# Side-chain changes in a minibinder against an archaeal ester cyclase

The target is an archaeal ester cyclase, possibly a single domain of the full protein. The site lies mainly on β-strands, with adjoining loops and a short helical stretch, and a 63-residue minibinder meets it with two helices.

Target sequence: MISTTTEHPEENKILVRRFYNEYLNTGDLDHADELLAFDVKQHSMLDLEDGWPSFQVAMASWYSAFPDLRYAIQDVDAERDMVWVRSIVTGTHKGYFHGRPPSGKRFEIWQLDAYRLKDGKIVEHWDIVDLPGMLRQLDIIPPDDDDLLTNEDA

Starting binder: SEELEKMVVEQAELVLKDVKGPSEVALKFIESYLEDYIEDHPDESGMAKELLEEVEELLKKFQ

The predicted pose of the binder on its target:
Amino acid sequence: MISTTTEHPEENKILVRRFYNEYLNTGDLDHADELLAFDVKQHSMLDLEDGWPSFQVAMASWYSAFPDLRYAIQDVDAERDMVWVRSIVTGTHKGYFHGRPPSGKRFEIWQLDAYRLKDGKIVEHWDIVDLPGMLRQLDIIPPDDDDLLTNEDA
Amino acid sequence: SEELEKMVVEQAELVLKDVKGPSEVALKFIESYLEDYIEDHPDESGMAKELLEEVEELLKKFQ
């Protein structure tokens, strides 16, 4: 029997909490590859592409728009090779966000994340994000229902 | 904004299809969101109702 079938849910919870505390909640992304696989697979509502370099670029962009970005963990649950995190995410709109100038408005939304771990690294990620709530709190949505909310299409 | 709310439901469906054995915490959270979505969008809630039934069936494993 090869040991690759051994599951480490308690160790995986520790690794994911460390990912939040040391990288997601600090904006210090230079060494996030210690916990995030180079070829991590992304299934995100937040336009995350596969791979560590794309994650680094995306997070830098988020911190540029919201320098006080914070993921407040509410629940962490692990089973087999998966870790689930429920968080409250907050930030203040102090930089450009999808081509829009800063508004100074604050958001507070829920987010649910699933991480698959292998050999001490996150290798796959899914999220479900209250994007509608965020965009409403930032006054981005109410202007219309046309394509303005999908700036990448314009 | 109704399109964005539907996007959240579609993402929940993708996650539940891809991720085997979701935790009870995750399932209860998704259940709550779907119930609110159905209440707010009664005429455009068919997909959310089907997904809610799947979530409630999965939750039976924790009873």

All complexes described here are computer models, and all outcomes are predictions rather than measurements.

## S1P

The binder's N-terminal Ser1 only grazes target Arg136, Ile141 and Asp145. With proline there, the mutant ranks about level with the starting design, which is retained. Pro1 merely brushes Arg136, and binder Leu4 and Val19 lose some packing, apparently at little cost.

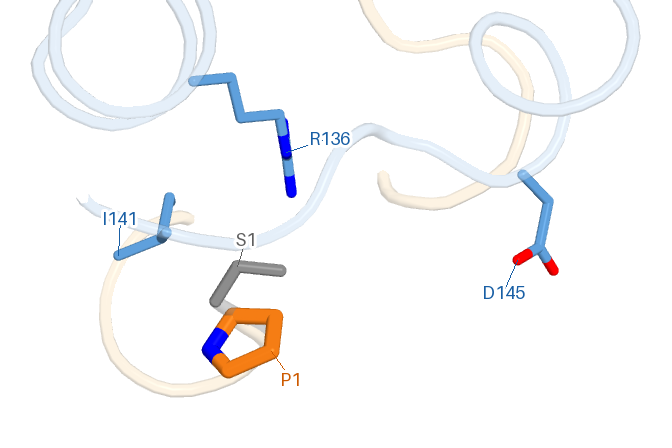
S1P near target Arg136, Ile141 and Asp145, with the old side chain gray, the new one orange and target residues blue. In every panel, a dashed line is a polar contact in that particular model; the discussion ignores those that don't recur across predictions.

## Q11E, A12I and L14K

In the first helix, binder Gln11 hydrogen-bonds to the backbone of target His43 and Asp127 and packs against Met45 and Ile128. Binder Ala12 and Leu14 make only glancing contacts. The mutant is a poorer predicted binder than the starting design. Ile12 reaches target Ile128 and Lys14 finds no stable partner, while Glu11 loses both hydrogen bonds and puts a negative charge beside Asp127. Glu11 is a plausible cause, though it is not isolated.

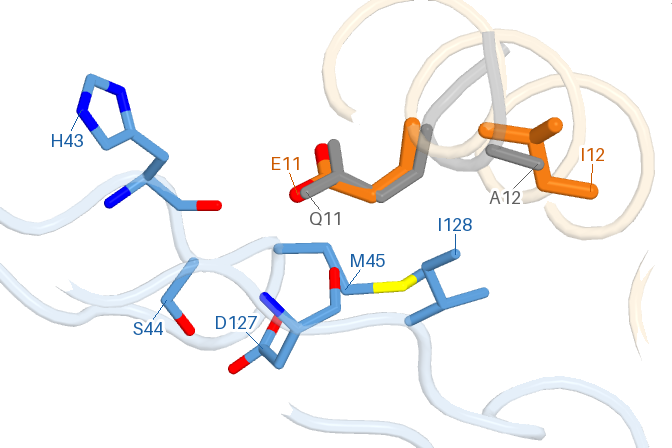
Q11E and A12I with target His43, Met45, Asp127 and Ile128.

## F29Y

Binder Phe29, in the second helix, rests on target Arg86 and Trp110. Tyrosine leaves predicted affinity essentially unchanged and is not kept. Its ring sits among target Trp84, Arg86 and Leu112, with hydrogen bonds to Asp75 and the backbone of Val76 and Asp77. These bonds may only repay the cost of taking the hydroxyl out of water.

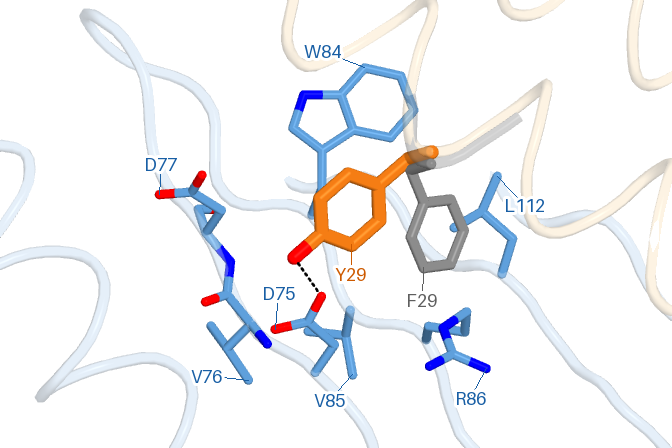
F29Y near target Asp75, Trp84 and Leu112, with the old binder overlaid on the new pose.

## Q11N

This change shortens binder Gln11, whose amide bonds to the target backbone at His43 and Asp127. It is expected to reduce affinity relative to the starting design. Asn11 keeps the Asp127 bond but loses the His43 bond and the packing on Ile128, suggesting that glutamine's length is needed to reach both partners.

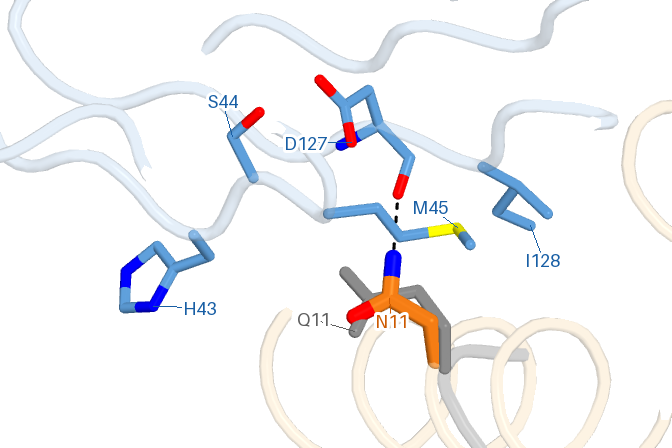
Q11N with target His43, Met45, Asp127 and Ile128.

## L4E, Q11F and I30A

Binder Leu4 packs against target Pro132 and Ile141, Gln11 supplies the backbone hydrogen bonds, and Ile30 lies on target Leu112 and Ile128. The mutant scores far below the starting design. Its placement is too uncertain to assign contacts, but giving up two hydrophobic side chains and the amide together probably removes too much support.

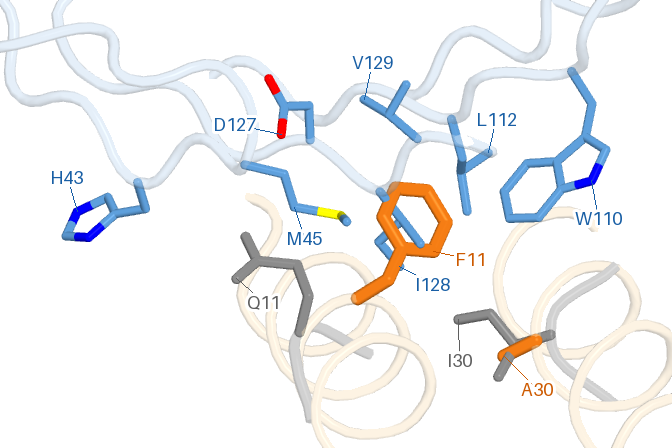
Q11F and I30A overlaid on the earlier design's pose, near target His43, Leu112 and Ile128.

## M7I, V19L and F29L

Binder Met7 skims target Met45 and Leu131, Val19 contacts Met82, Trp84 and Trp126, and Phe29 contacts Arg86 and Trp110. The combination ranks worse than the starting design. Ile7 stays peripheral, Leu19 lacks the Trp126 contact, and Leu29 settles on target Trp84 and Leu112. Losing the broad aromatic face at position 29 may be responsible.

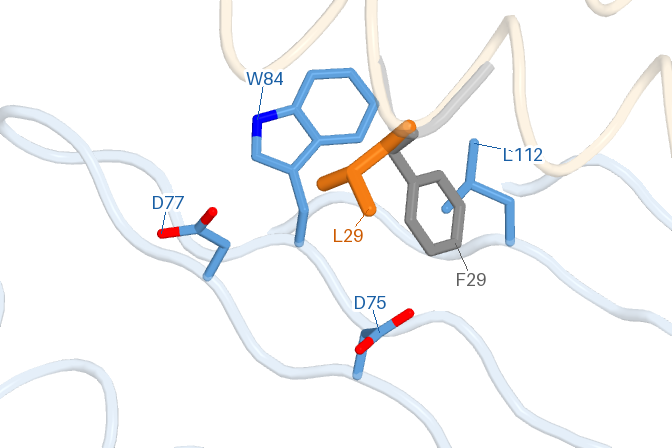
F29L near target Trp84 and Leu112, with the old binder overlaid on the new pose.

## Y33F

Binder Tyr33, in the second helix, packs against target Trp110 alone. Removing its hydroxyl is expected to enhance affinity, and this mutant becomes the best design so far. Phe33 contacts target Trp110, Gln111, Leu112 and Ile128. A wholly nonpolar ring probably settles more readily into this largely hydrophobic patch.

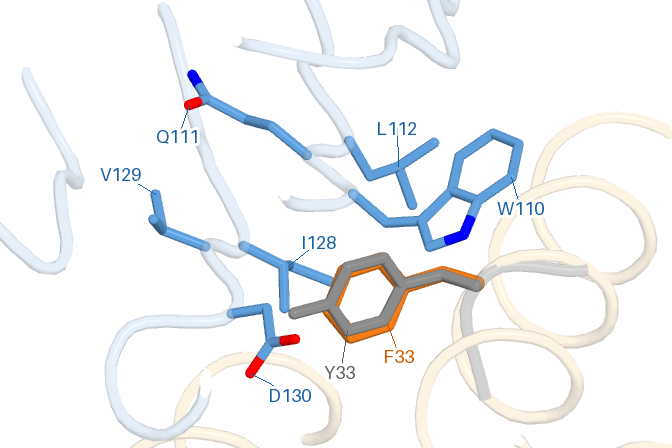
Y33F near target Trp110, Leu112 and Ile128, with the old binder overlaid on the new pose.

## V19L

In the Phe33 design, binder Val19 touches only target Trp84. The leucine mutant ranks about the same and is set aside. Leu19 additionally reaches Met82 and Trp126, so the larger side chain fits, but with no evident benefit alone.

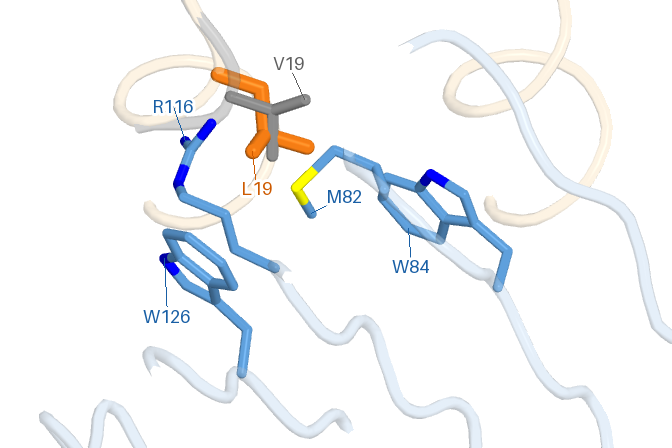
V19L with target Met82, Trp84 and Trp126.

## L14K, V19L and A26P

Binder Leu14 has no lasting target contact, while Val19 and Ala26 both touch target Trp84. This mutant is a better predicted binder than the Phe33 design, and all three changes are carried forward. Lys14 lies against target His43, Leu19 spans Met82, Trp84 and Trp126, and Pro26 rests on Trp84. Binder Ala12 also meets target Ile128. Proline may steady the start of the second helix, but because V19L alone is neutral, the gain could come from either other change or from the combination.

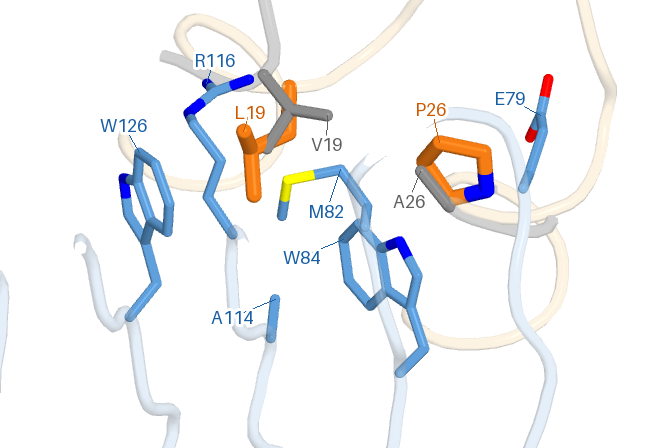
V19L and A26P with target Met82, Trp84 and Trp126.

## Y37F

Binder Tyr37, late in the second helix, lies against target Asp130 and Pro132. Phenylalanine scores on a par with the best design so far, so tyrosine stays. Phe37 keeps both contacts, suggesting that the hydroxyl contributes little.

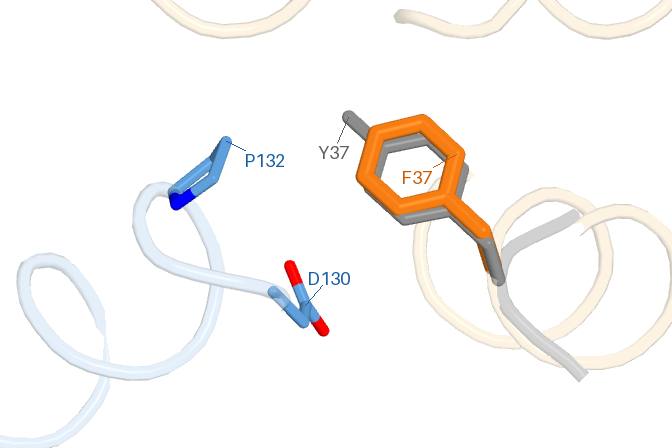
Y37F with target Asp130 and Pro132.

## M7N, A12L and D18A

Binder Met7 is peripheral, Ala12 touches target Ile128, and Asp18 both packs against and hydrogen-bonds to target Trp126. Together the changes are expected to reduce affinity. Asn7 remains marginal and Leu12 still meets Ile128, but Ala18 cannot form the hydrogen bond, and binder Leu19 loses target Met82 and Trp126. A looser hold around Trp126 may outweigh a new salt bridge from binder Glu44 to target Arg136.

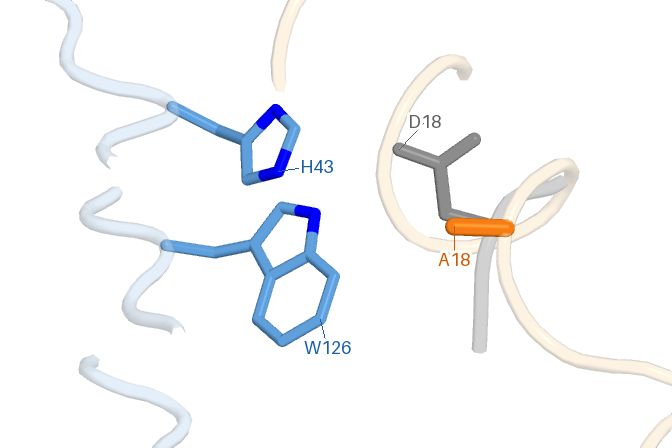
D18A with target His43 and Trp126.

## L19M, F29W and F33L

Binder Leu19 covers target Met82, Trp84 and Trp126. Phe29 now lies across target Asp75 to Asp77, Trp84 to Arg86, and Leu112, while Phe33 covers the patch around Trp110. The mutant ranks worse than the best design so far. Met19 keeps its partners and Trp29 keeps most, but Leu33 holds only Leu112 and Ile128. The smaller side chain at 33 is a likely contributor, although tryptophan's bulk at 29 could also matter.

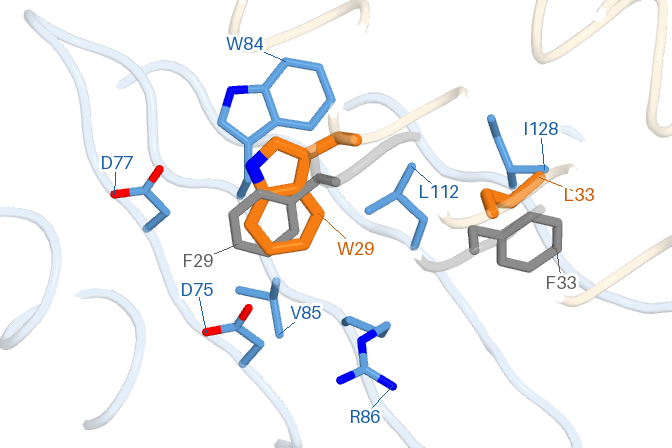
F29W and F33L with target Trp84, Arg86, Leu112 and Ile128.

## L4S

Near the N-terminus, binder Leu4 contacts target Pro132, Leu135 and Pro142. Serine makes no appreciable difference to predicted affinity and is not adopted. Ser4 retains only Pro132, while binder Met7 gains packing on target Met45. This end of the helix seems to tolerate a small polar residue.

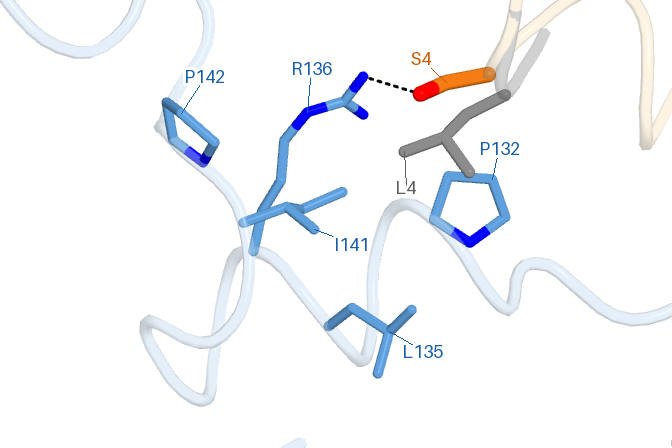
L4S with target Pro132, Leu135 and Pro142.

## S23A

Binder Ser23, in the loop between the first two helices, hydrogen-bonds to target Glu79. The alanine mutant scores below the best design so far. Ala23 only brushes Glu79, so the hydroxyl probably helps secure the loop to the target.

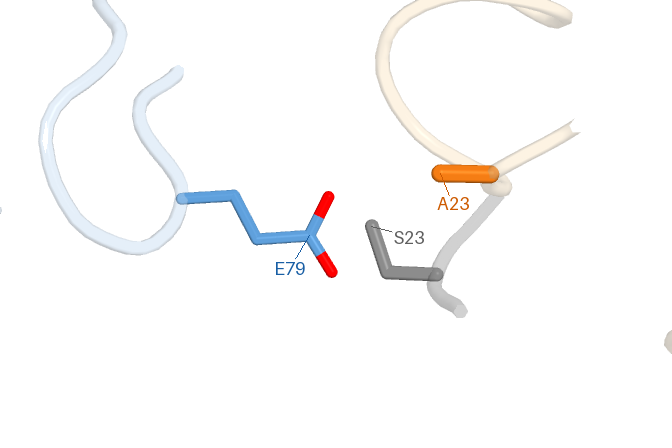
S23A with target Glu79.

## L19D

Binder Leu19 sits against target Met82, Trp84 and Trp126. Aspartate here gives a poorer predicted binder. Asp19 makes no persistent target contact, as might be expected of a short, charged side chain facing a nonpolar surface.

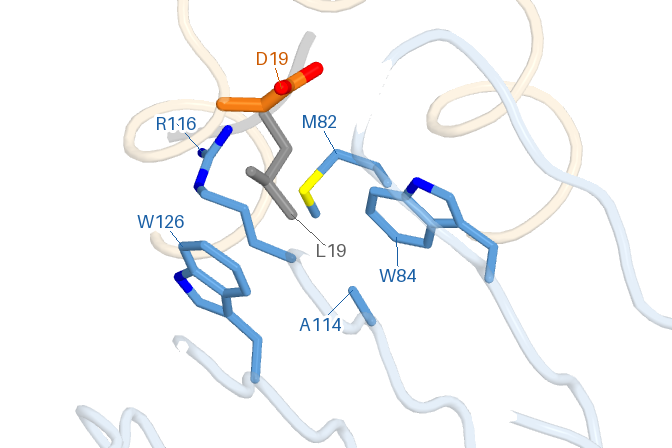
L19D with target Met82, Trp84 and Trp126.

## V15M, S23R and F33Y

Binder Val15 packs against target Trp84, Trp126 and Ile128, Ser23 bonds to Glu79, and Phe33 occupies the Trp110 patch. The mutant ranks worse than the best design so far. Met15 adds target Leu112, and Tyr33 bonds to the Asp130 backbone but loses Val129. Arg23 gives up the Glu79 bond and brings positive charge close to target Arg80. The single changes at 23 and 33 suggest that both positions contribute to the decline.

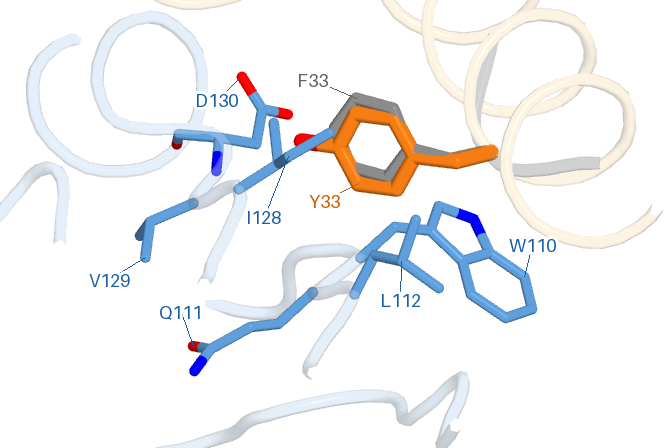
F33Y with target Trp110, Val129 and Asp130.

## S23G, F33L and Y37A

Binder Ser23 bonds to target Glu79, Phe33 covers the Trp110 patch, and Tyr37 rests on Asp130 and Pro132. This set is expected to reduce affinity sharply. Gly23 loses the hydrogen bond, Leu33 covers less surface, and Ala37 makes no lasting contact. Binder Asp36 also loses its salt bridge to target Arg86 and its packing on Trp110. The second helix is probably loosened at both ends.

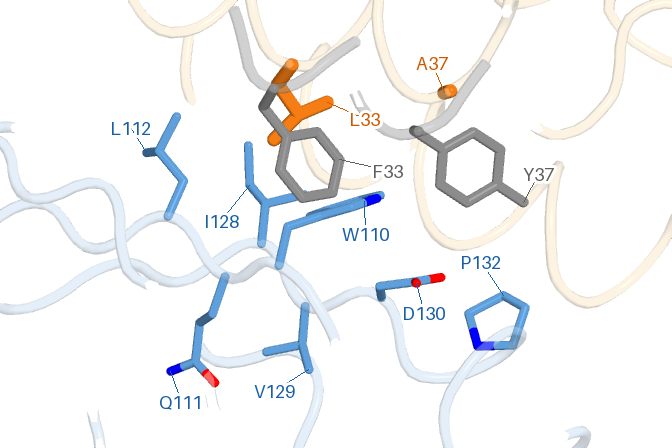
F33L and Y37A with target Trp110, Ile128, Asp130 and Pro132.

## The final design and what the target favors

The best design overall carries Y33F, L14K, V19L and A26P. It scores far above the starting design, and its interface is modeled with confidence.

Final binder: SEELEKMVVEQAEKVLKDLKGPSEVPLKFIESFLEDYIEDHPDESGMAKELLEEVEELLKKFQ

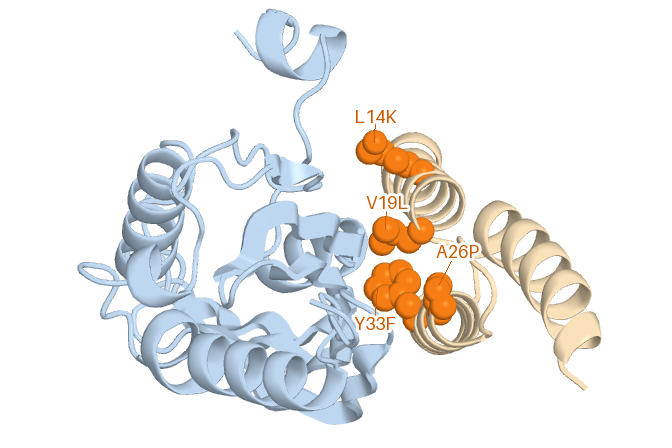
The final complex, with the target pale blue, the binder pale orange and the changed side chains as orange spheres.

The predictions favor nonpolar side chains across the target's strands. Phenylalanine at binder position 33, against target Trp110, Leu112 and Ile128, is the only change that improves the ranking on its own. Position 29 accepts phenylalanine or tyrosine, as does 37, whereas mutants with smaller residues at 29, 33 or 37 rank worse, always alongside other changes. Binder Val15, Leu19 and Pro26 cover target Trp84, and position 19 suits valine or leucine.

Polar contacts need the right reach and partner. The models favor binder Gln11 for the target backbone at His43 and Asp127, Ser23 for Glu79 and, less certainly, Asp18 for Trp126. Binder positions 1 and 4 appear more forgiving. The predictions argue against shortening Gln11, removing the Ser23 hydroxyl or placing aspartate at 19. They also suggest avoiding like charges next to target Asp127 or Arg80.